# Nanobody substitutions at the interface with a TrmB family regulator

The target was a TrmB family transcriptional regulator from Enterobacterales.

Target sequence: MLNQNDMTKDASVVLACLTRLNWWSAGHLAELISMSEARCQFILTQLAMAGLVEEDREVNKFRRC

Starting nanobody sequence: QLQLVESGGGLVQAGGSMRLSCAASGSVFTYFMGWHRQAPGKQRELVAAIVSGETKYDDSVKGRFTISRDNTKNTVYLQMNSLKVEDTAVYYCARIDLSRPDERYWGQGTQVTVSS

Here is the predicted structure of the unmutated complex.
């Protein structure tokens, strides 16, 4: 079961994996860090809303701002 | 070509501890470094990862295993405590350049056997 501290830690790991040089799909990143795709997608969307991650909605990929 | 060499595996009784090392011929500091394991008849699975000071653990090892790295030795460690028979597997070190994901490197693996 994931609590709020686990979610914050997961978001930090997701953010740490992103660079400005490559676009990552939620699926690819989820495979890299052994996280469900749904959870990874949710985190990426939250990070994008916070302005920390850039989303390319046409291909559903993400990179660090 | 980057090479990764795992060491520290062997036979240990359940409840015991063991430390694995992964020495790299190139930098480990700035990249995704991970330990994976593969038990007989199972797929290789991520056990622990370290990236930019953040760590991630598989739920089955959380609280028992600790990943760390030594910046001066280009070495990543996996400290394994409270070992269980279920932890028996070949353990592999991996390095991934997040800016060039095709540059994934695997070590040869080190066997960890936990006896009851």
């Amino acid at each position: 079961m994931l609590n709020q501290n686990d979610m914050t830690k997961d978001a930090s790991v997701v953010l740490a994996c992103l660079t400005r040089l490559n676009w990552w799909s939620a699926g690819h990143l989820a495979e890299l860090i052994s996280m469900s795709e749904a959870r990874c997608q949710f985190i990426l969307t939250q990070l994008a809303m916070a302005g920390l991650v850039e989303e390319d909605r046409e291909v559903n990929k993400f990179r660090r701002c | 070509q980057l090479q990764l060499v795992e060491s520290g595996g062997g036979l240990v009784q359940a409840g015991g501890s063991m430390r694995l090392s992964c020495a790299a011929s190139g930098s480990v500091f700035t990249y995704f470094m991970g330990w994976h394991r593969q038990a007989p008849g199972k797929q290789r699975e991520l056990v622990a990862a370290i990236v930019s000071g953040e760590t991630k653990y598989d739920d089955s090892v959380k609280g028992r295993f600790t990943i760390s790295r030594d910046n001066t030795k280009n070495t990543v460690y996996l400290q394994m405590n409270s070992l269980k028979v279920e932890d028996t597997a070949v353990y592999y070190c991996a390095r991934i350049d997040l800016s060039r994901p095709d540059e994934r490197y695997w070590g040869q693996g080190t066997q960890v056997t936990v006896s009851s």

Every structure here, and every verdict on whether a substitution strengthened, weakened or preserved binding, came from computation rather than measurement.

## CDR3 and CDR1 around target Leu32

The first mutant carried Ile96Thr in the nanobody's CDR3 (numbered sequentially along the chain), and it was predicted to bind better than the starting design. Ile96 had rested against target Leu32, and threonine did the same. Both side chains branch at the beta carbon, but threonine is smaller and has a hydroxyl. It may have fitted the space more comfortably, although the unchanged contact did not explain the gain. This mutant became the running best, and Thr96 was carried forward.

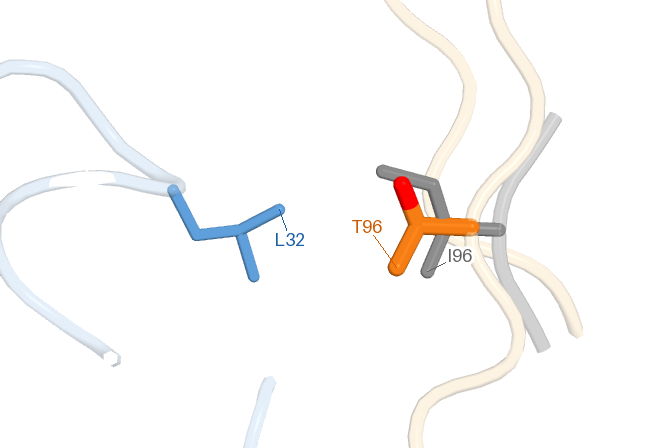
Ile96Thr beside target Leu32, with the old side chain in gray, the new one in orange and the target residue in blue. Throughout, dashed lines are the polar contacts of just the one model drawn; the text follows the consensus of the predictions, so the two can differ.

With Phe32Leu in CDR1, predicted affinity fell sharply. The nanobody's Phe32 had lain across Cys17, Leu32 and Ile33, a hydrophobic patch on the target's helices. Leucine only grazed those residues, and the binder's Thr96 also lost its contact with target Leu32. Hydrophobicity alone was apparently insufficient, and the patch seemed to need the reach and broad face of the ring.

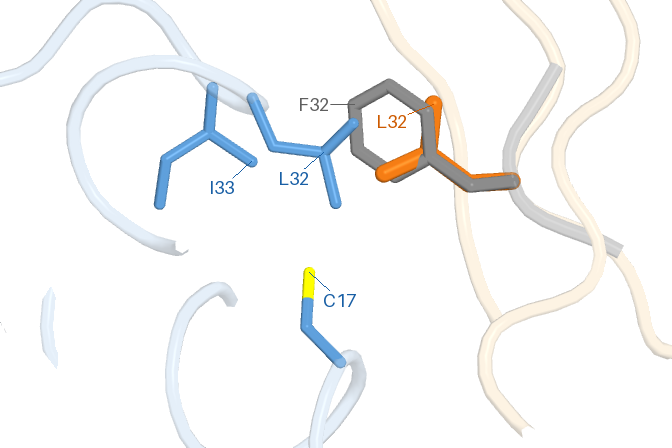
Phe32Leu with target Cys17, Leu32 and Ile33.

The next mutant combined Phe32Tyr with Glu54Leu in CDR2 and was predicted to bind far worse than the running best. Tyrosine stayed against target Leu32 and hydrogen-bonded to its backbone, but gave up target Cys17 and Ile33. Glu54 had run alongside target Ser12, Val13 and Ala16, whereas leucine met only Ser12. The tyrosine hydroxyl may have drawn the ring off the hydrophobic patch in finding a polar partner, but the loss could not be assigned to either substitution alone.

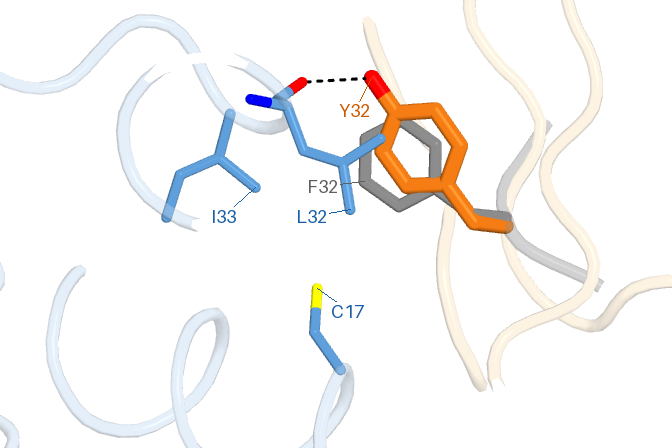
Phe32Tyr with target Cys17, Leu32 and Ile33.

Phe32Ala, made on its own, greatly reduced predicted binding. The complex could not be modelled reliably, so there were no new contacts to read. A methyl group could hardly span target Cys17, Leu32 and Ile33 as the phenyl ring had. Taken with the leucine mutant, this suggested that Phe32 was an anchor of the interface. The running best kept it.

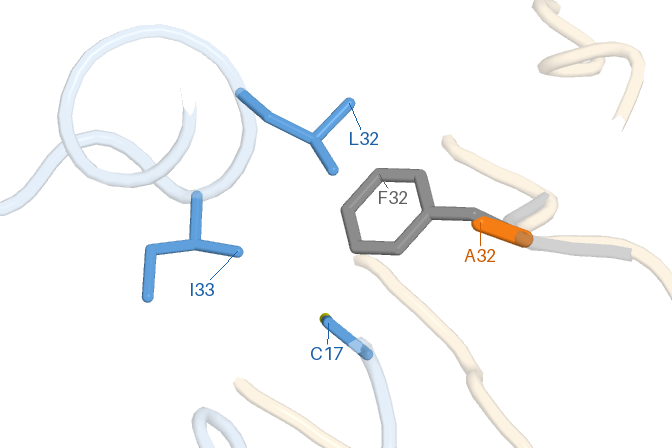
Phe32Ala laid onto the earlier design's pose, with target Cys17, Leu32 and Ile33.

## The CDR3 loop and the CDR2 flank

Pro101Asn in CDR3 was predicted to diminish binding severely. Proline had nestled against target Asn22, Trp24 and His28, and with asparagine no dependable binding arrangement emerged. A proline ring often sits well on a tryptophan, and it also restricts the backbone of its own loop. A flexible, polar asparagine probably sacrificed one or both advantages, and Pro101 stayed.

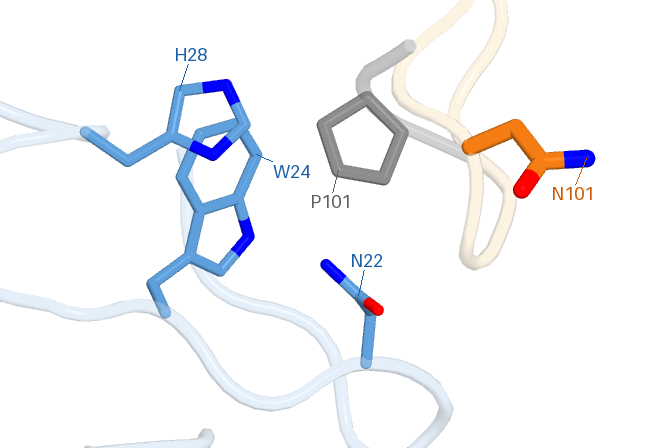
Pro101Asn superimposed on the earlier design's pose, with target Asn22, Trp24 and His28.

In CDR2, Lys56Phe lowered predicted affinity. Lysine had laid its side chain against target Val13 and Ile33 and formed a hydrogen bond to the backbone of Ile33. Phenylalanine instead settled on target Ser12, Val13 and Ala16, and the nanobody shifted. Its framework His36 now touched target Ile33 and hydrogen-bonded to target Ser34 and the backbone of target Leu32. Meanwhile its Leu46 left target Ser34, and its Glu54 left target Ser12 and Val13. The new contacts apparently did not repay the old ones. Lysine, with a hydrocarbon stem and a polar tip, seemed better matched to this mix of nonpolar surface and exposed backbone.

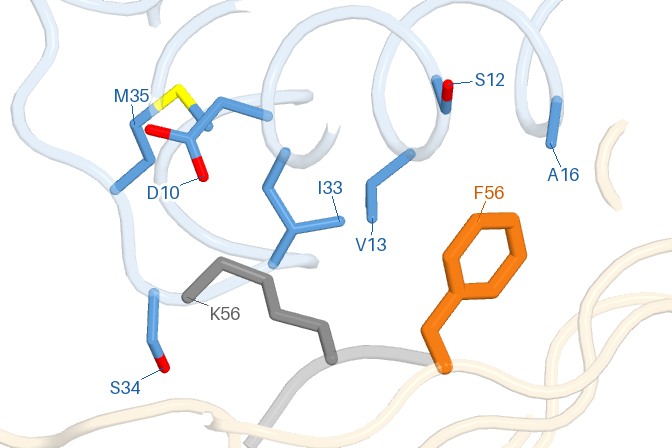
Lys56Phe among target residues including Ser12, Val13, Ala16, Ile33 and Ser34.

Predicted binding dropped steeply with Ser52Leu, also in CDR2. Serine had only brushed target Ala16, and the mutant could not be placed on the target with confidence. So slight a contact did not account for so large a loss. Leucine's particular shape or lack of polarity may have disturbed the loop, but that remained a guess.

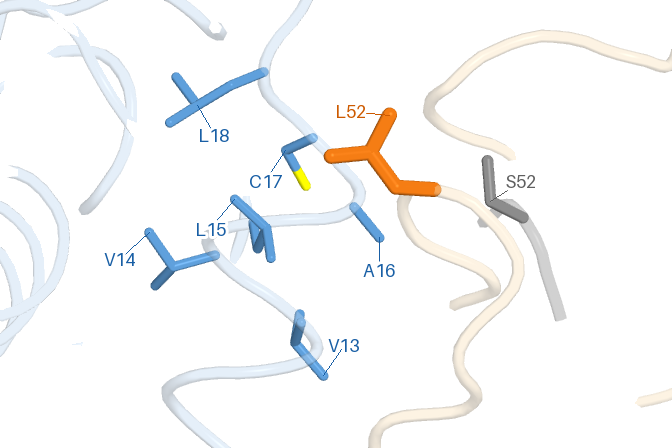
Ser52Leu laid onto the earlier design's pose, with target Val13 through Leu18.

A mutant pairing Lys56Arg in CDR2 with Arg104Tyr in CDR3 was predicted to bind much worse. In the running best, Lys56 had engaged target Val13 and Ile33, and Arg104 had formed a salt bridge with target Glu31. The mutant gave no trustworthy pose. Tyrosine could not preserve that charge pair, and arginine at position 56, though still positive, brought a broader tip that may not have fitted where lysine's did. Either substitution, or both, could have been responsible.

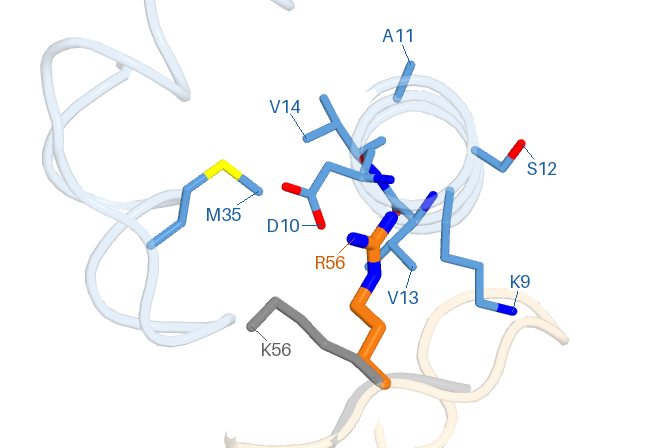
Lys56Arg superimposed on the earlier design's pose, with target Lys9 through Val14 and Met35.

## CDR3 along the target loop from Thr19 to Trp24

Leu98His in CDR3 caused a large fall in predicted affinity. Leucine had sat against target Cys17 and Trp24, both good partners for an aliphatic side chain. With histidine, the modelled complex was too uncertain to interpret. A flat, polar imidazole was presumably a poor match for this largely nonpolar spot. The running best still carried only Ile96Thr.

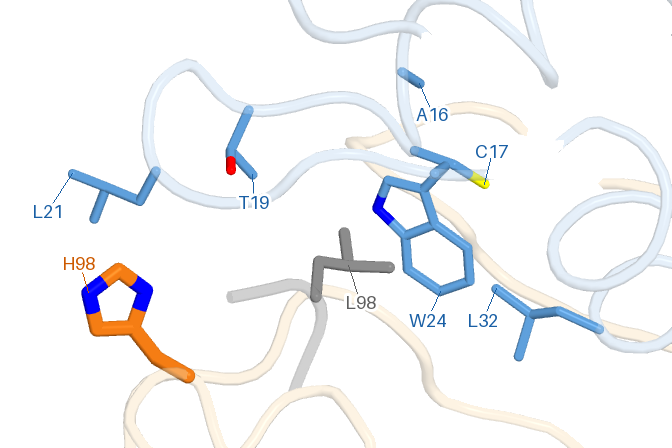
Leu98His laid onto the earlier design's pose, with target residues including Cys17, Thr19 and Trp24.

One position along, Ser99Asn was predicted to boost binding. Serine had only skimmed target Thr19, Leu21 and Asn22. Asparagine made firm contact with Thr19 and Leu21 and formed a hydrogen bond to Thr19. Its extra length and amide group probably let it reach a polar partner that serine could not use well. This mutant became the running best, with Asn99 joining Thr96.

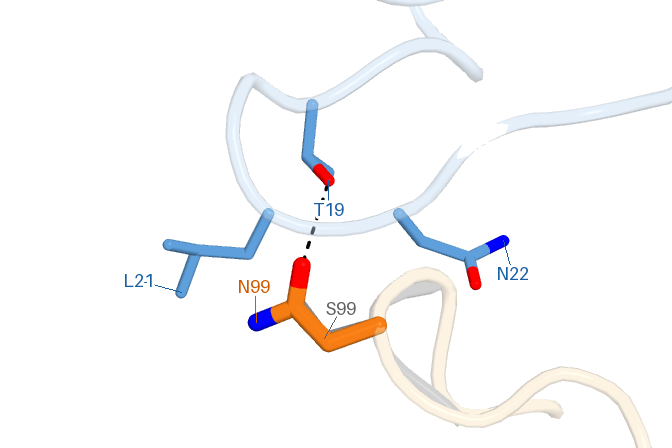
Ser99Asn with target Thr19, Leu21 and Asn22.

Phe29Ser in CDR1 and Asp102Ser in CDR3 came together, and predicted binding improved. The nanobody's position 29 had no consistent contact with the target before or after. Asp102 had lightly touched target His28, and serine there held no lasting contact. The interface therefore offered no clear explanation. An indirect effect on loop shape or charge was possible, but neither substitution could be credited separately. Both passed into the running best, alongside Thr96 and Asn99.

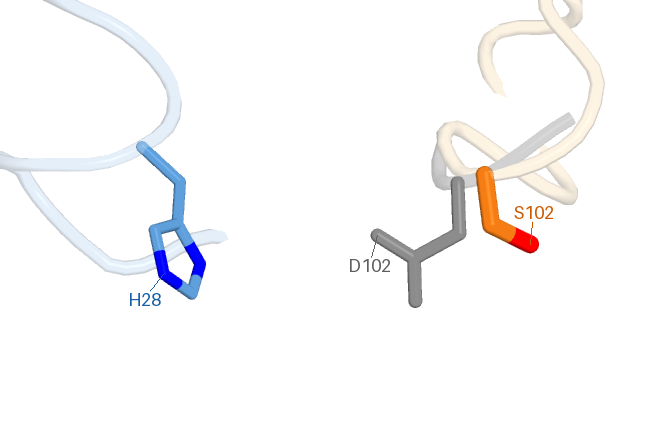
Asp102Ser near target His28.

Combining Ser52Thr with Leu98Asn reduced predicted binding greatly. Threonine, like serine, made only glancing contact with target Ala16. Leu98 had rested on target Cys17 in this running best, while asparagine hydrogen-bonded to the Cys17 backbone, bonded through its own backbone to target Asn22, and touched target Trp24.

The CDR2 contacts changed as well. The binder's Val51 reached target Cys17, and target Lys9 gained a salt bridge from Glu54 and a hydrogen bond with the Thr55 backbone, while the binder's Lys56 lost its bond to the backbone of target Ser34. New polar contacts did not guarantee a better prediction, perhaps because polar groups must shed water to form them. Losing leucine's nonpolar surface was a plausible cause, consistent with Leu98His, but a contribution from Thr52 could not be excluded.

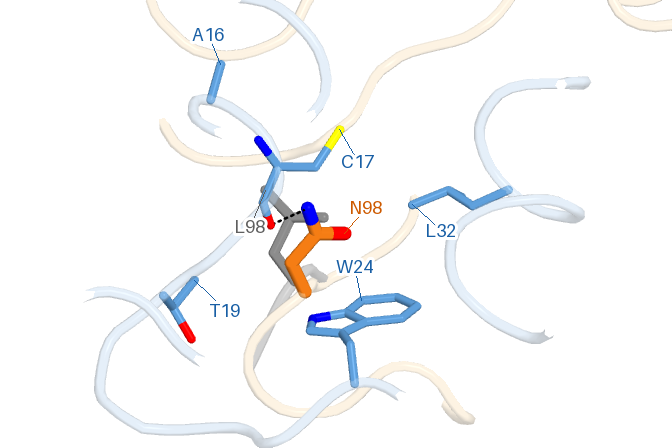
Leu98Asn with target Ala16, Cys17, Thr19, Trp24 and Leu32.

The Asn99Gly mutant was predicted to bind worse than the running best. Without a side chain, position 99 lost the hydrogen bond to target Thr19 and the packing against target Thr19 and Leu21, leaving only a faint touch on target Asn22. Glycine may also have loosened the loop. This agreed with the earlier serine comparison, suggesting that the asparagine side chain itself was useful, and Asn99 was retained.

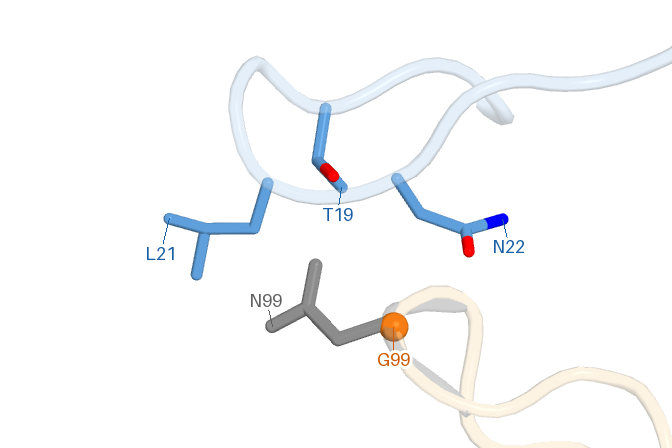
Asn99Gly with target Thr19, Leu21 and Asn22.

When Phe32Met was paired with Leu98Ile, predicted affinity fell a long way. Methionine kept contact with target Leu32 but not with target Cys17 or Ile33. Isoleucine stayed on target Cys17 and added target Thr19. Elsewhere, the binder's Lys56 lost both its contact with target Ile33 and its bond to the backbone of target Ser34. The reduced coverage of the hydrophobic patch resembled that of other Phe32 mutants, although isoleucine's different branching may also have mattered. Neither substitution was kept.

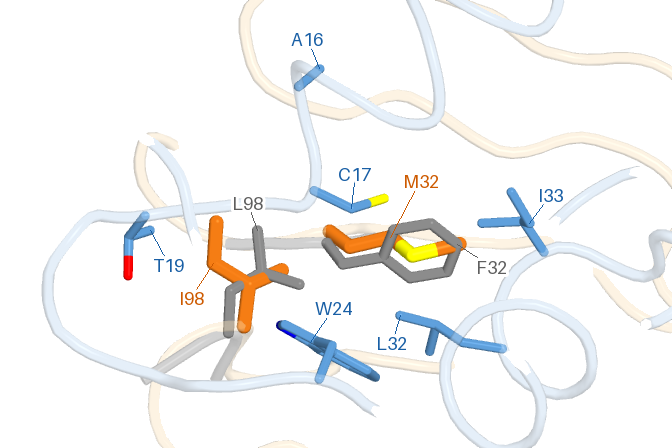
Leu98Ile and Phe32Met with target residues including Cys17, Thr19, Leu32 and Ile33.

## CDR2 along the target helix from Ser12 to Ala16

Ser52Arg left predicted binding essentially unchanged. Where serine had scarcely reached target Ala16, arginine lay against it and hydrogen-bonded to the backbones of target Ala16 and Leu18. The binder's Val51 also gained contact with target Cys17. However, the new positive charge sat close to target Arg64, and repulsion may have offset those gains. Tolerance of so large a residue argued that bulk alone had not been the trouble with Ser52Leu. The running best kept serine.

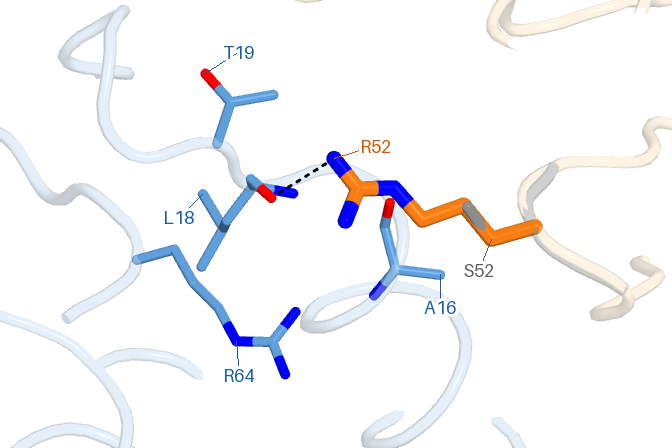
Ser52Arg with target Ala16, Leu18, Thr19 and Arg64.

Predicted affinity held about level with Glu54Asp. The shorter acid remained against target Ser12 and Val13 and gained a hydrogen bond to Ser12, but no longer reached target Ala16. The binder's Val51 picked up target Cys17, while its Lys56 lost the bond to the backbone of target Ser34. These small exchanges appeared to cancel, and the substitution was not carried forward.

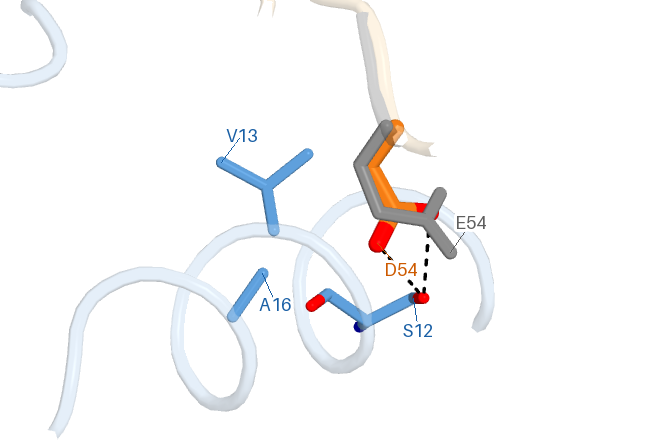
Glu54Asp with target Ser12, Val13 and Ala16.

At the same position, the Glu54Val mutant was predicted to bind about as well as the running best. Valine covered target Ser12, Val13 and Ala16 just as glutamate had, although the bond from the binder's Lys56 to the backbone of target Ser34 was again lost. A negative charge thus seemed unnecessary here, with modest packing along the helix being enough. Glu54 stayed in place.

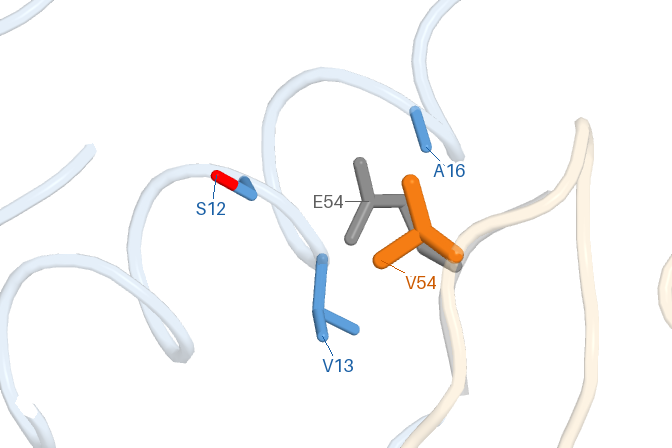
Glu54Val with target Ser12, Val13 and Ala16.

Thr55Val made no appreciable difference to predicted binding. Threonine and valine have nearly the same shape, and each made only marginal contact with target Val13. Trading a hydroxyl for a methyl group probably mattered little for a side chain so weakly involved in the interface. The running best remained as it was.

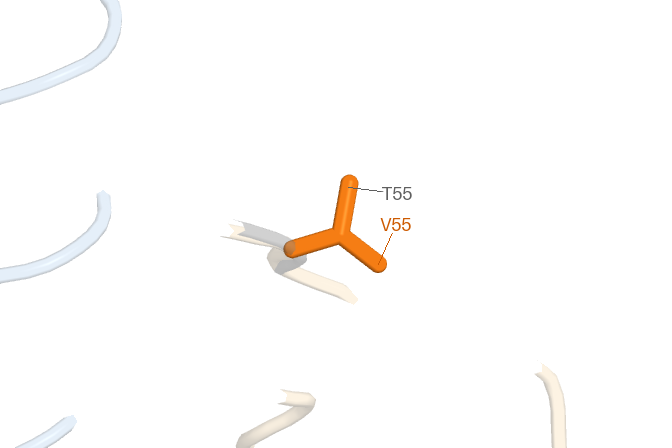
Thr55Val, with no target residue close enough to be drawn.

## The whole interface

The best design overall carried Phe29Ser, Ile96Thr, Ser99Asn and Asp102Ser. It was predicted to bind far better than the starting nanobody, and its interface was modelled with confidence.

Final nanobody sequence: QLQLVESGGGLVQAGGSMRLSCAASGSVSTYFMGWHRQAPGKQRELVAAIVSGETKYDDSVKGRFTISRDNTKNTVYLQMNSLKVEDTAVYYCARTDLNRPSERYWGQGTQVTVSS

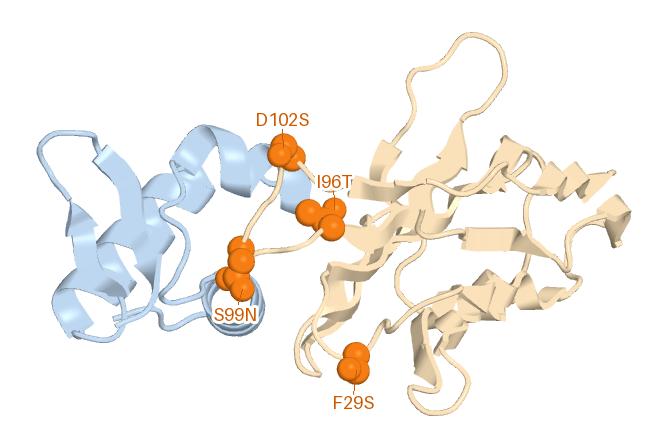
The whole final complex, with the target in pale blue, the nanobody in pale orange and the side chains that differ from the start as orange spheres.

The predictions favored a binder that covered the target's hydrophobic patch of Cys17, Leu32 and Ile33 with closely fitting side chains. That meant phenylalanine at binder position 32, supported by leucine at 98 against target Cys17, and threonine in preference to isoleucine at 96 against target Leu32. Framework Leu46 lay against target Ile33 and Ser34, but was never varied.

Around that center, the predictions favored proline at binder position 101 against target Asn22 and Trp24, and asparagine at 99 to hydrogen-bond with target Thr19. Lysine at 56 offered both nonpolar contact and hydrogen bonding to the target backbone. Serines at binder positions 29 and 102 were favored as a pair, for reasons the contacts did not reveal. Parts of CDR2 were more permissive: position 54 accepted glutamate, aspartate or valine, position 55 threonine or valine, and position 52 serine or arginine.

The substitutions to avoid, on these predictions, were smaller aliphatic residues at binder position 32, histidine at 98, asparagine at 101, glycine at 99, phenylalanine at 56 and leucine at 52. Tyrosine or methionine at 32, asparagine or isoleucine at 98, and Lys56Arg with Arg104Tyr were also suspect, though seen only in double mutants. Above all, the predictions favored keeping the binder's Phe32 and Leu98 on the hydrophobic patch, since new hydrogen bonds never rescued a mutant that had replaced either one.